Q: The target is UPF0102 protein SAMN04487977_10139, from Spirochaetota: MNTKQIGDNGENRAVEYLISNGFAIIERNWRTKGGEVDIIAFKNDTIVFVEVKTLPNGTIDMIQRELNYQKRQRIIKTSKRFLLKHRQYSNSYIRFDVIVIDMPGLEPVYHIENAFTE

The starting nanobody, numbered sequentially along its chain, is: EVQLVESGGGVVQPGGSLRLSCAASGFTSSNAVMAWYRQAAGIERELIASISSSGVIYYVDSVKGRFTISRDNSENTMYLQMNSLRAEDTGLYYCARIELSRSGPDYWGQGTLVTVSS

The predicted pose of the binder on its target:
């Protein structure tokens, strides 16, 4: 499996997990000039911006490196632009989640709800 | 308030065994990712074992087959059974609570000293 197939596999598994847990998938790989959000999902009047990290050689300590302050700020900024373009969600609750794929020491698809806030 | 208290360290000969305990208070340890770290003199703390909330276990390669992480949920206590100890296992052993949404360990114990010497 090449690098693109590995990344697509992890994102597809995150989408399957979210759907099986009752989320509707609004958008994937939504991009602006300043950043990208991997998955945008919706459940129970809450819009959830999801970052997916495939870490088959990682340790728990490495999660903080993969979701540093600058990355969090880019996700938040990009999510605000999404909400400006999609006014139907302007009154929804907002949440930022992380899904970790294949990290040793965690379940194969591990969902961190409310991974960060603005 | 969260507290972690390690115990069980001591002096042992090579090939010997020790059982470390980490008594948790202020939270339910089975709802968290819990970990053991080791610090040898002059070196950064190293993750050596962890157990996830659903019981998925990680070991660093240097301790696999010799160390066993476990927990007793009725006592809110995590354990590290250390067998076949070697001189290089000497160091301070810390338990930690891992808060993945806050990028790693958020609480540490005080440490318990393990010395392996002839």
């Amino acid at each position: 499996m090449n690098t693109k197939q590995i990344g697509d596999n992890g994102e597809n598994r995150a989408v399957e997990y979210l759907i099986s847990n009752g989320f509707a998938i609004i958008e994937r790989n939504w991009r602006t000039k300043g950043g990208e959000v991997d998955i945008i999902a919706f459940k129970n009047d809450t819009i959830v911006f999801v970052e997916v990290k495939t870490l088959p050689n990682g340790t728990i300590d490495m999660i903080q490196r993969e979701l540093n302050y600058q990355k969090r700020q880019r996700i938040i900024k990009t999510s605000k632009r999404f909400l400006l373009k999609h006014r139907q969600y302007s009154n929804s609750y907002i949440r930022f989640d992380v899904i970790v794929i294949d990290m040793p020491g965690l379940e194969p698809v591990y969902h961190i709800e409310n991974a960060f806030t603005e | 308030e969260v507290q972690l208290v390690e115990s069980g360290g001591g002096v042992v000969q090579p090939g010997g065994s020790l059982r470390l305990s980490c008594a948790a208070s202020g939270f339910t340890s089975s709802n968290a990712v819990m970990a053991w770290y080791r610090q040898a003199a002059g070196i950064e703390r190293e993750l050596i074992a962890s157990i996830s909330s659903s019981g998925v276990i990680y070991y660093v390669d240097s301790v696999k087959g010799r160390f066993t992480i476990s927990r007793d949920n009725s006592e809110n206590t995590m354990y590290l059974q250390m067998n076949s100890l070697r001189a290089e296992d000497t160091g301070l052993y810390y338990c930690a609570r891992i808060e993945l949404s806050r990028s790693g360990p958020d609480y540490w114990g005080q440490g318990t000293l393990v010395t392996v010497s002839s």

A: All structures and binding outcomes here are predictions, with no affinity measurements behind them.

Q: What do V to F at position 33 and S to N at position 101 do to the binder?

A: They are predicted to be damaging, so the parent stays. V33, in CDR1, grazes target I60, L106 and Y110, while S101, in CDR3, brushes target I112, N114 and A115. The mutant has no reliable pose, leaving its contacts unknown.

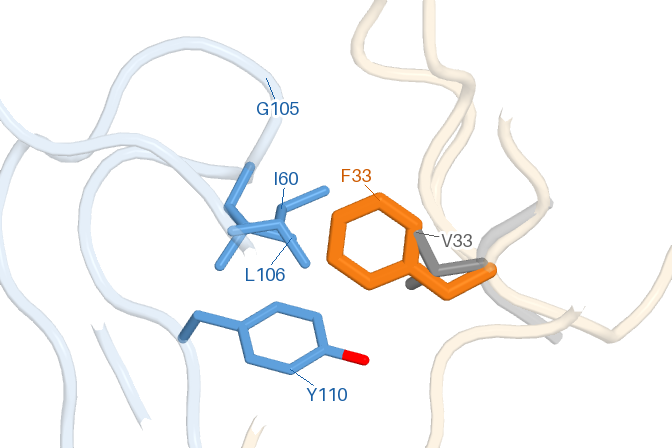
V to F at position 33 near target I60, L106 and Y110, with the old side chain gray, the new orange and target residues blue. Here and below, any dashes link polar atoms that lie close in one sampled model; the text goes by what most predictions agree on, which may be fewer bonds.

Q: What about S to T at position 52 and Y to F at position 58, in CDR2?

A: This is a far poorer predicted binder. S52 skims target G105 and E107, and Y58 rests against target P104. The substitutions only add a methyl and remove a hydroxyl, and those contacts do not explain so large a drop.

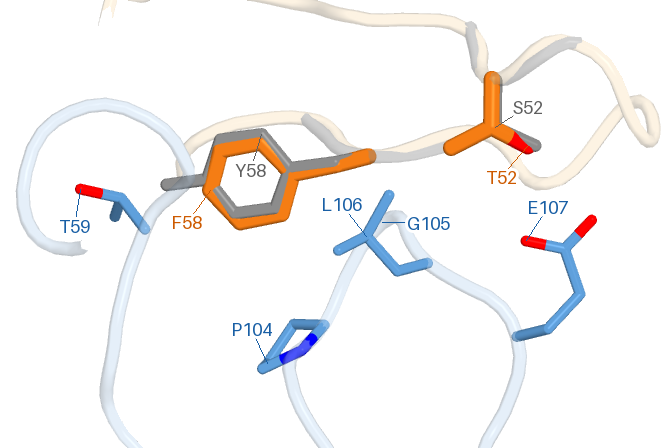
The substitutions at positions 52 and 58, with target P104, G105 and E107.

Q: In CDR3, how do L to V at position 100, S to T at position 101 and G to T at position 104 fare?

A: They are predicted to be very damaging. L100 nestles among target I63, L106, Y110 and I112, a hydrophobic patch that shorter valine may struggle to reach. Three beta-branched residues could also constrain the loop.

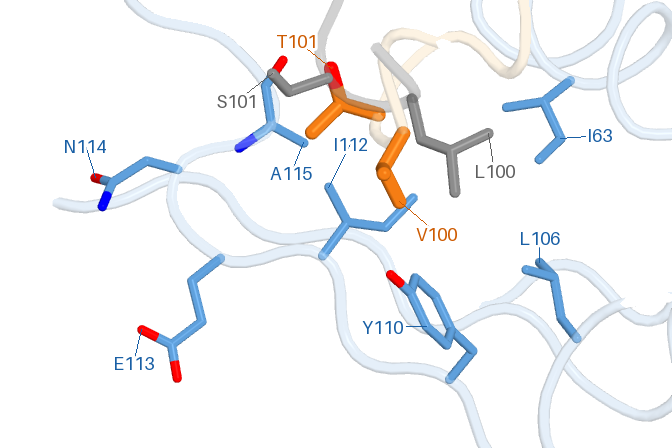
The substitutions at positions 100 and 101, with target I63, Y110 and I112.

Q: And Y to F at position 58 with S to D at position 103?

A: Predicted binding is much poorer. The ring that meets target P104 loses its hydroxyl, while a negative charge replaces the serine lying against target Q64. Either could be responsible.

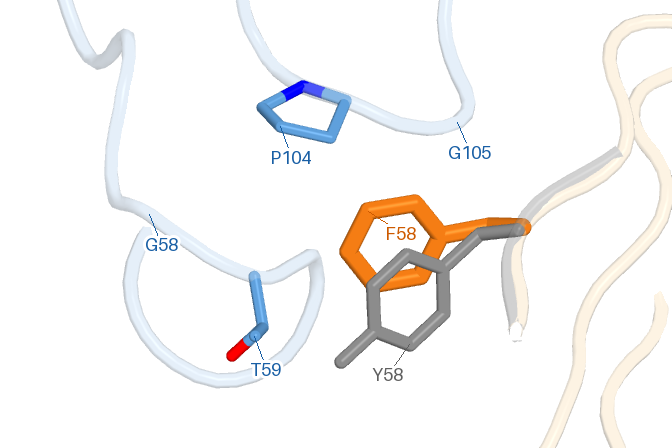
Y to F at position 58, with target T59 and P104.

Q: What of S to D at position 29, S to G at position 103 and G to F at position 104?

A: The set is predicted to be severely damaging. S29, in CDR1, has no lasting contact, but S103 meets target Q64 and G104 just reaches it. Moving the flexible glycine and adding a ring may reshape CDR3.

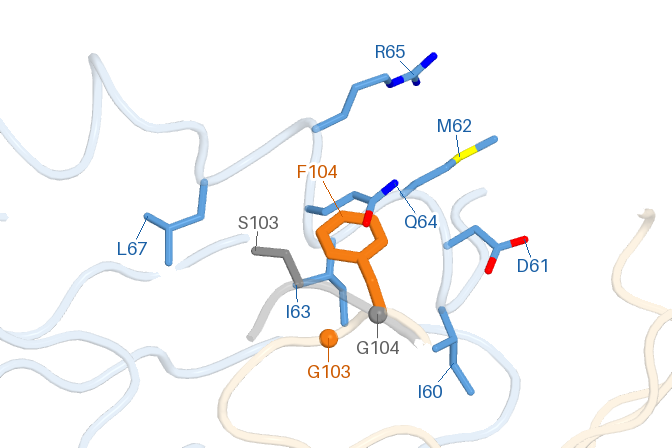
The substitutions at positions 103 and 104, with target I63 and Q64.

Q: How about Y to L at position 58, L to F at position 100 and S to P at position 101?

A: That makes a far poorer predicted binder, with no dependable placement. The side chains meeting target P104 and the hydrophobic patch both change shape, and proline restricts the backbone, so several causes are plausible.

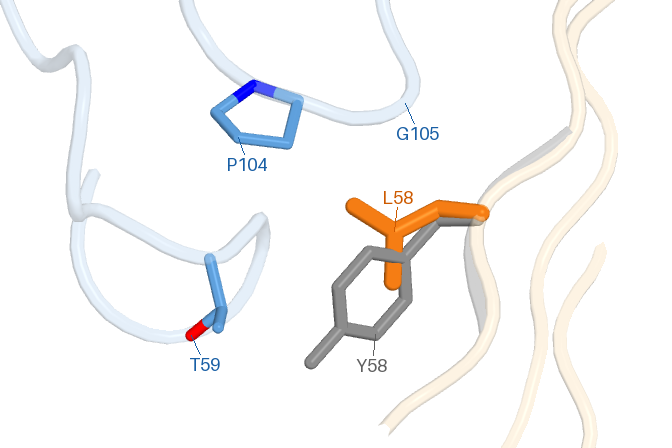
Y to L at position 58, with target T59 and P104.

Q: Suppose CDR2 takes S to N at position 54, V to N at position 56 and I to T at position 57?

A: The combination is predicted to be damaging. S54 hydrogen-bonds to target E107, V56 lies along target G105, L106 and E107, and I57 is peripheral. Asparagines may disturb that bond and suit the packing less well.

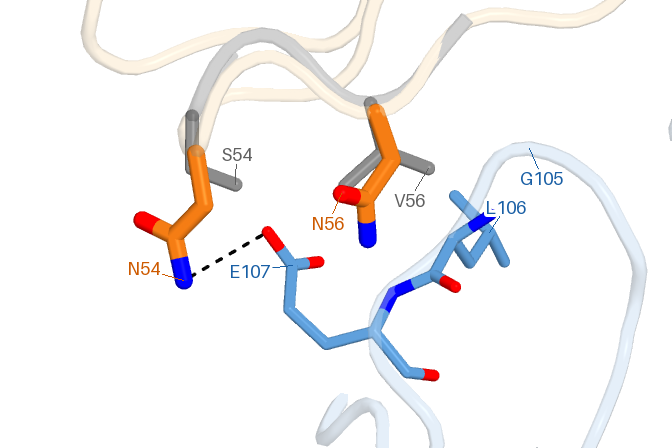
The substitutions at positions 54 and 56, with target G105, L106 and E107.

Q: What follows from I to E at position 57 and L to V at position 100?

A: A poorer predicted binder results. I57 only grazes target G105, so shortening the well-packed L100 is a natural suspect, though the new charge may contribute.

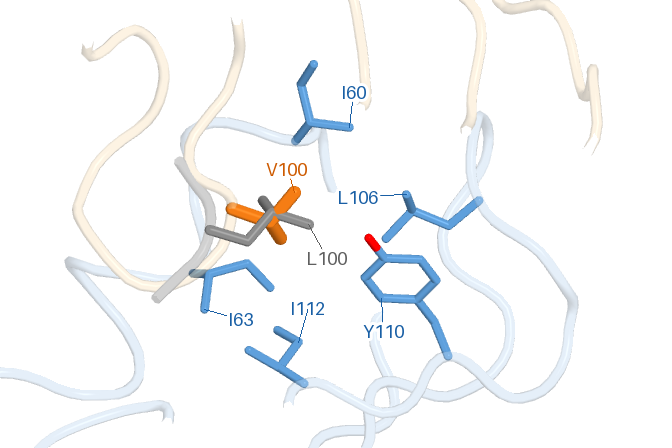
L to V at position 100, with target I63, L106, Y110 and I112.

Q: And V to T at position 56, L to T at position 100 and S to Y at position 101?

A: These are predicted to be highly damaging. Threonines put hydroxyls at two nonpolar positions that meet target L106 in the parent, and burying them may be costly. Tyrosine also adds bulk.

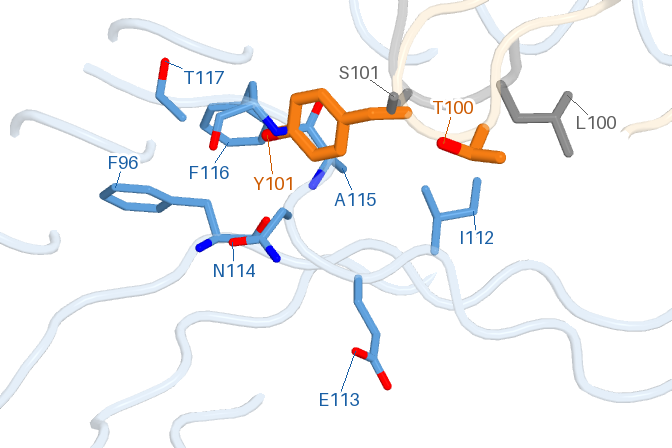
The substitutions at positions 100 and 101, with target I112, N114 and A115.

Q: What about S to W at position 50 and S to L at position 101?

A: The mutant is a much poorer predicted binder. S50, in CDR2, lightly touches target I60, and S101 borders target I112, N114 and A115. Light contact need not mean there is room for larger side chains.

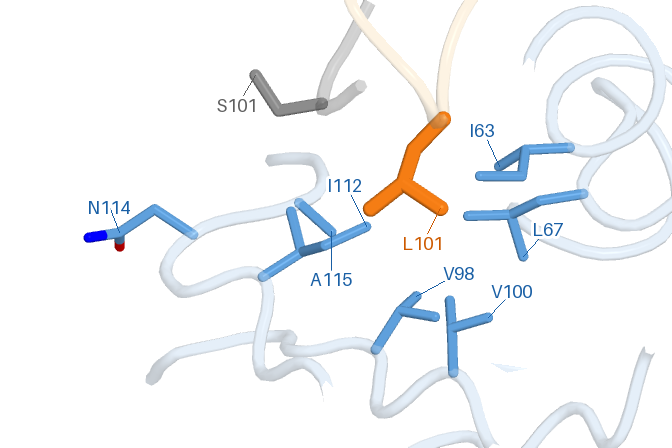
S to L at position 101, with target I112, N114 and A115.

Q: How do Y to W at position 58 and S to N at position 103 compare with the parent?

A: They are predicted to be very damaging. Both keep their chemical class but grow, which might spoil the fit against target P104 and Q64, respectively.

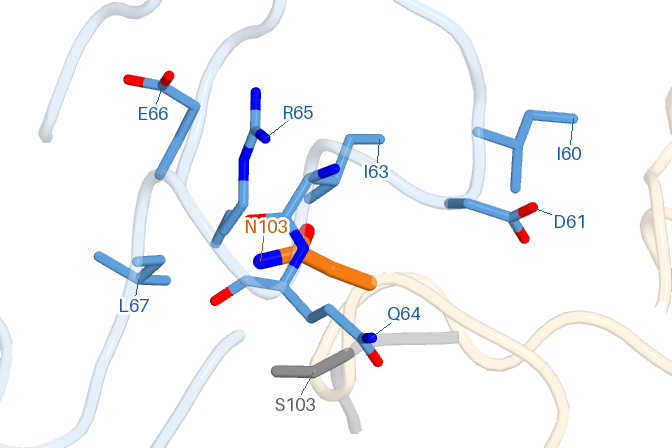
S to N at position 103, with target I63 and Q64.

Q: What of L to M at position 100, S to V at position 101 and S to H at position 103?

A: Predicted binding is far poorer. Methionine offers the target's hydrophobic patch a different shape, and two small contacting serines become bulkier. Without a trustworthy pose, the cause stays open.

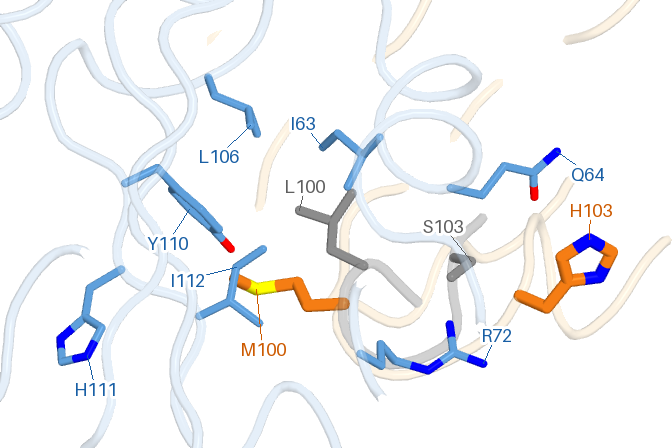
The substitutions at positions 100 and 103, with target I63, Q64 and Y110.

Q: And Y to K at position 58, S to R at position 101 and S to F at position 103?

A: Together they are predicted to be severely damaging. Lysine removes the ring that lies on target P104, while arginine and phenylalanine may crowd target N114 and Q64.

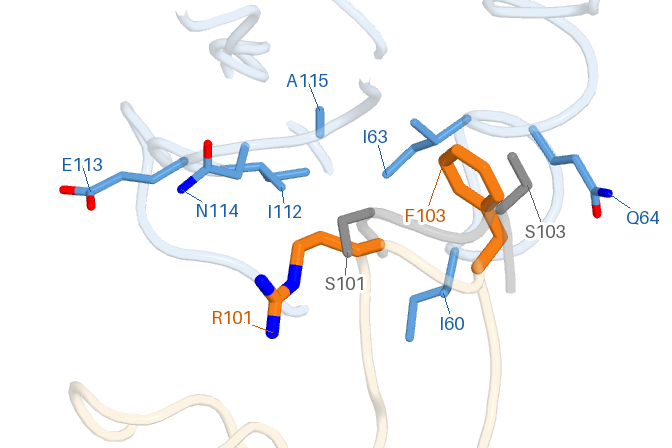
The substitutions at positions 101 and 103, with target Q64, I112 and N114.

Q: What happens with S to H at position 52 and V to I at position 56?

A: It is a poorer predicted binder, so the parent is still the starting design. Both positions face target G105 and E107, and that loop may leave little space for extra volume.

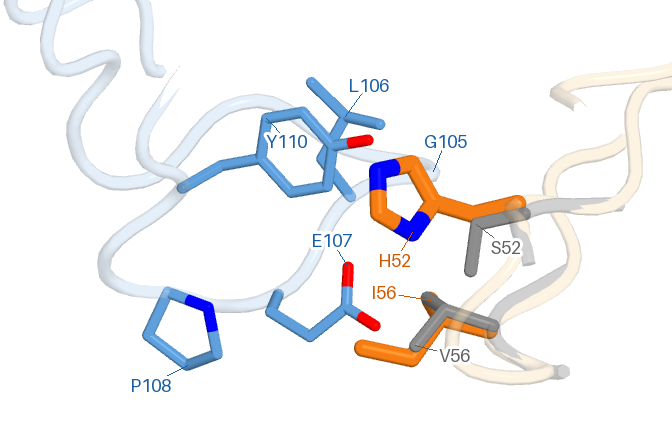
The substitutions at positions 52 and 56, with target G105, L106 and E107.

Q: How about S to F at position 29 and V to I at position 33, in CDR1?

A: This is a far better predicted binder and becomes the parent. Position 29 has no lasting contact before or after. I33 grazes target L106 and Y110, much as valine does, and binder S103 stops packing against target Q64. These contacts do not explain the gain, and neither substitution can be credited alone.

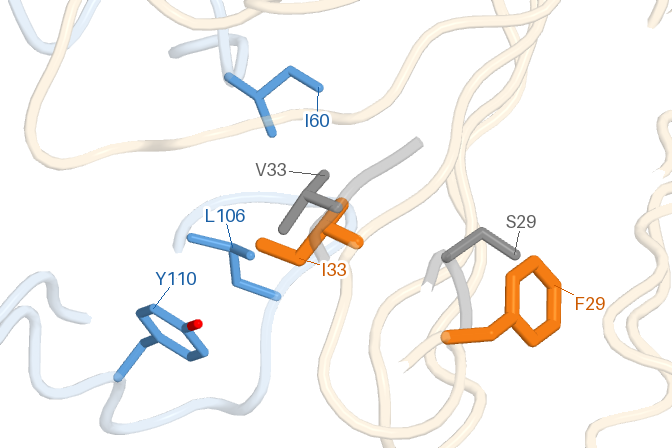
The substitutions at positions 29 and 33, with target I60, L106 and Y110.

Q: On that parent, what do G to A at position 104, P to K at position 105 and D to Y at position 106 do?

A: They are predicted to be advantageous, and all carry forward. None of the old CDR3 residues holds a steady contact. Now A104 packs against target Q64 and binder Y106 hydrogen-bonds to target D61, while K105 stays unengaged. Replacing a negative charge with a hydrogen-bond donor plausibly suits the acidic D61.

Elsewhere, binder I33 settles against target I60 and L106, and framework Y37 gains a hydrogen bond to target D61. Binder S52 loses its bond to target E107, and L100 its packing with target L106.

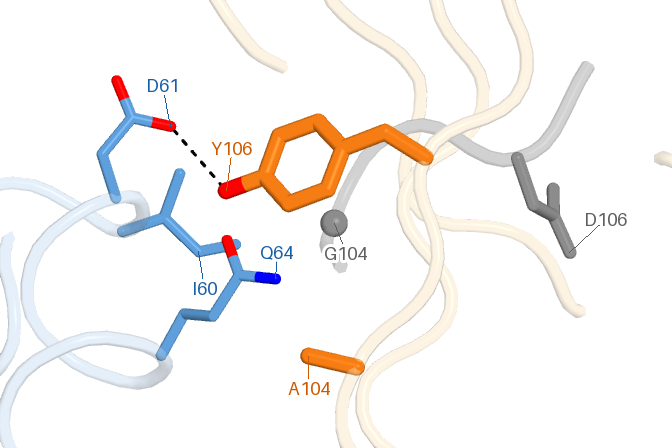
The substitutions at positions 104 and 106, with target I60, D61 and Q64.

Q: What about R to Y at position 102 and Y to L at position 106?

A: The pair is predicted to be tolerated, with about no change, so the parent stays. Y102 keeps arginine's backbone hydrogen bonds to target N114 and A115 and adds packing against N114. Binder L106 cannot make the bond to target D61, and I33 and L100 lose their packing with target I60. Gains and losses may cancel.

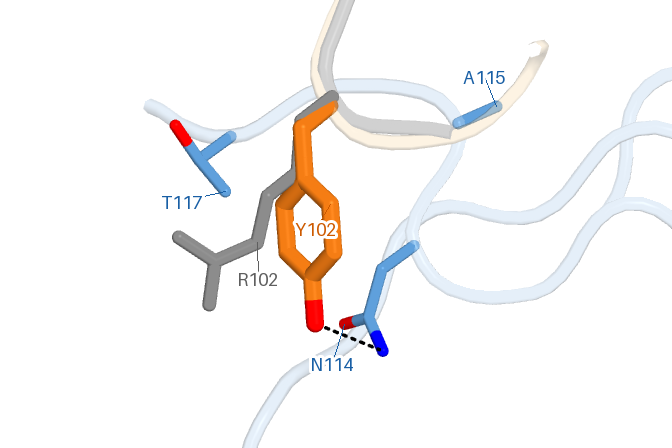
R to Y at position 102, with target N114, A115 and T117.

Q: And L to V at position 100 with S to Y at position 101?

A: The mutant is a far poorer predicted binder and is dropped. In the parent, L100 sits among target I60, I63, Y110 and I112, and S101 hydrogen-bonds to the backbone of target E113. No reliable pose emerges, but valine may underfill the patch and tyrosine may not fit where serine does.

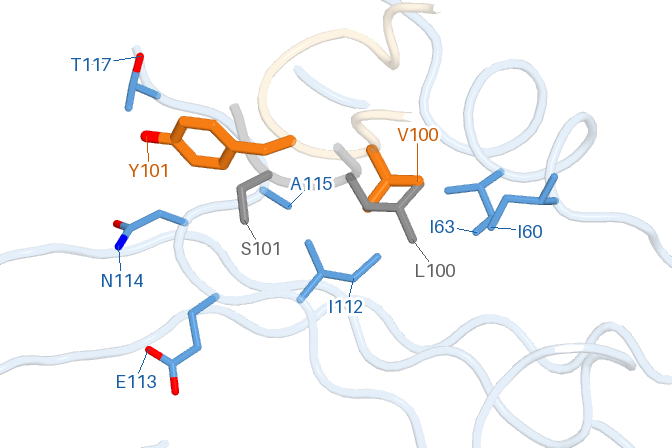
The substitutions at positions 100 and 101, with target I60, I63, I112 and E113.

Q: Which design is best overall?

A: It combines S to F at position 29, V to I at position 33, G to A at position 104, P to K at position 105 and D to Y at position 106. It is a far better predicted binder than the start, with a confidently modelled interface: EVQLVESGGGVVQPGGSLRLSCAASGFTFSNAIMAWYRQAAGIERELIASISSSGVIYYVDSVKGRFTISRDNSENTMYLQMNSLRAEDTGLYYCARIELSRSAKYYWGQGTLVTVSS

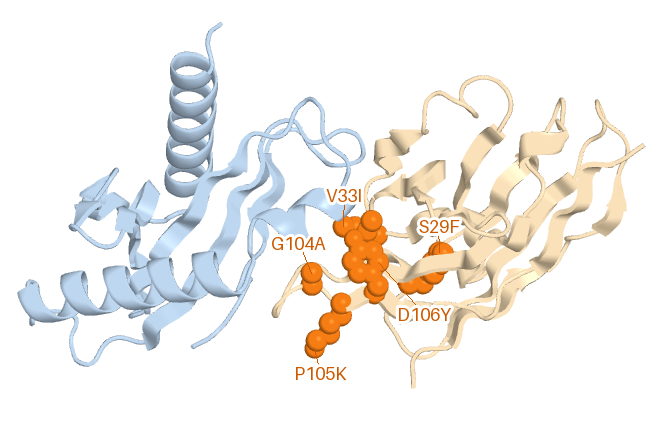
The final complex, with the target pale blue, the binder pale orange and side chains differing from the start as orange spheres.

Q: What does this target want from a binder?

A: The predictions favor aliphatic side chains at binder I33, I98 and L100, covering target I60, I63, L106, Y110 and I112. Hydroxyls serve the target's acids: binder Y37 and Y106 for D61, and binder S54 for E107. Nonpolar V56 and aromatic Y58 line the target loop beginning at P104. In CDR3, small S101 and the backbone of R102 and S103 bond to the target backbone from E113 to A115, while compact A104 meets target Q64. Binder F29 is worth keeping alongside I33, though its role is unexplained.

They disfavor replacing binder L100, Y58 or V56, or enlarging the interface serines. Those substitutions always come in combinations, so each individual warning is an inference.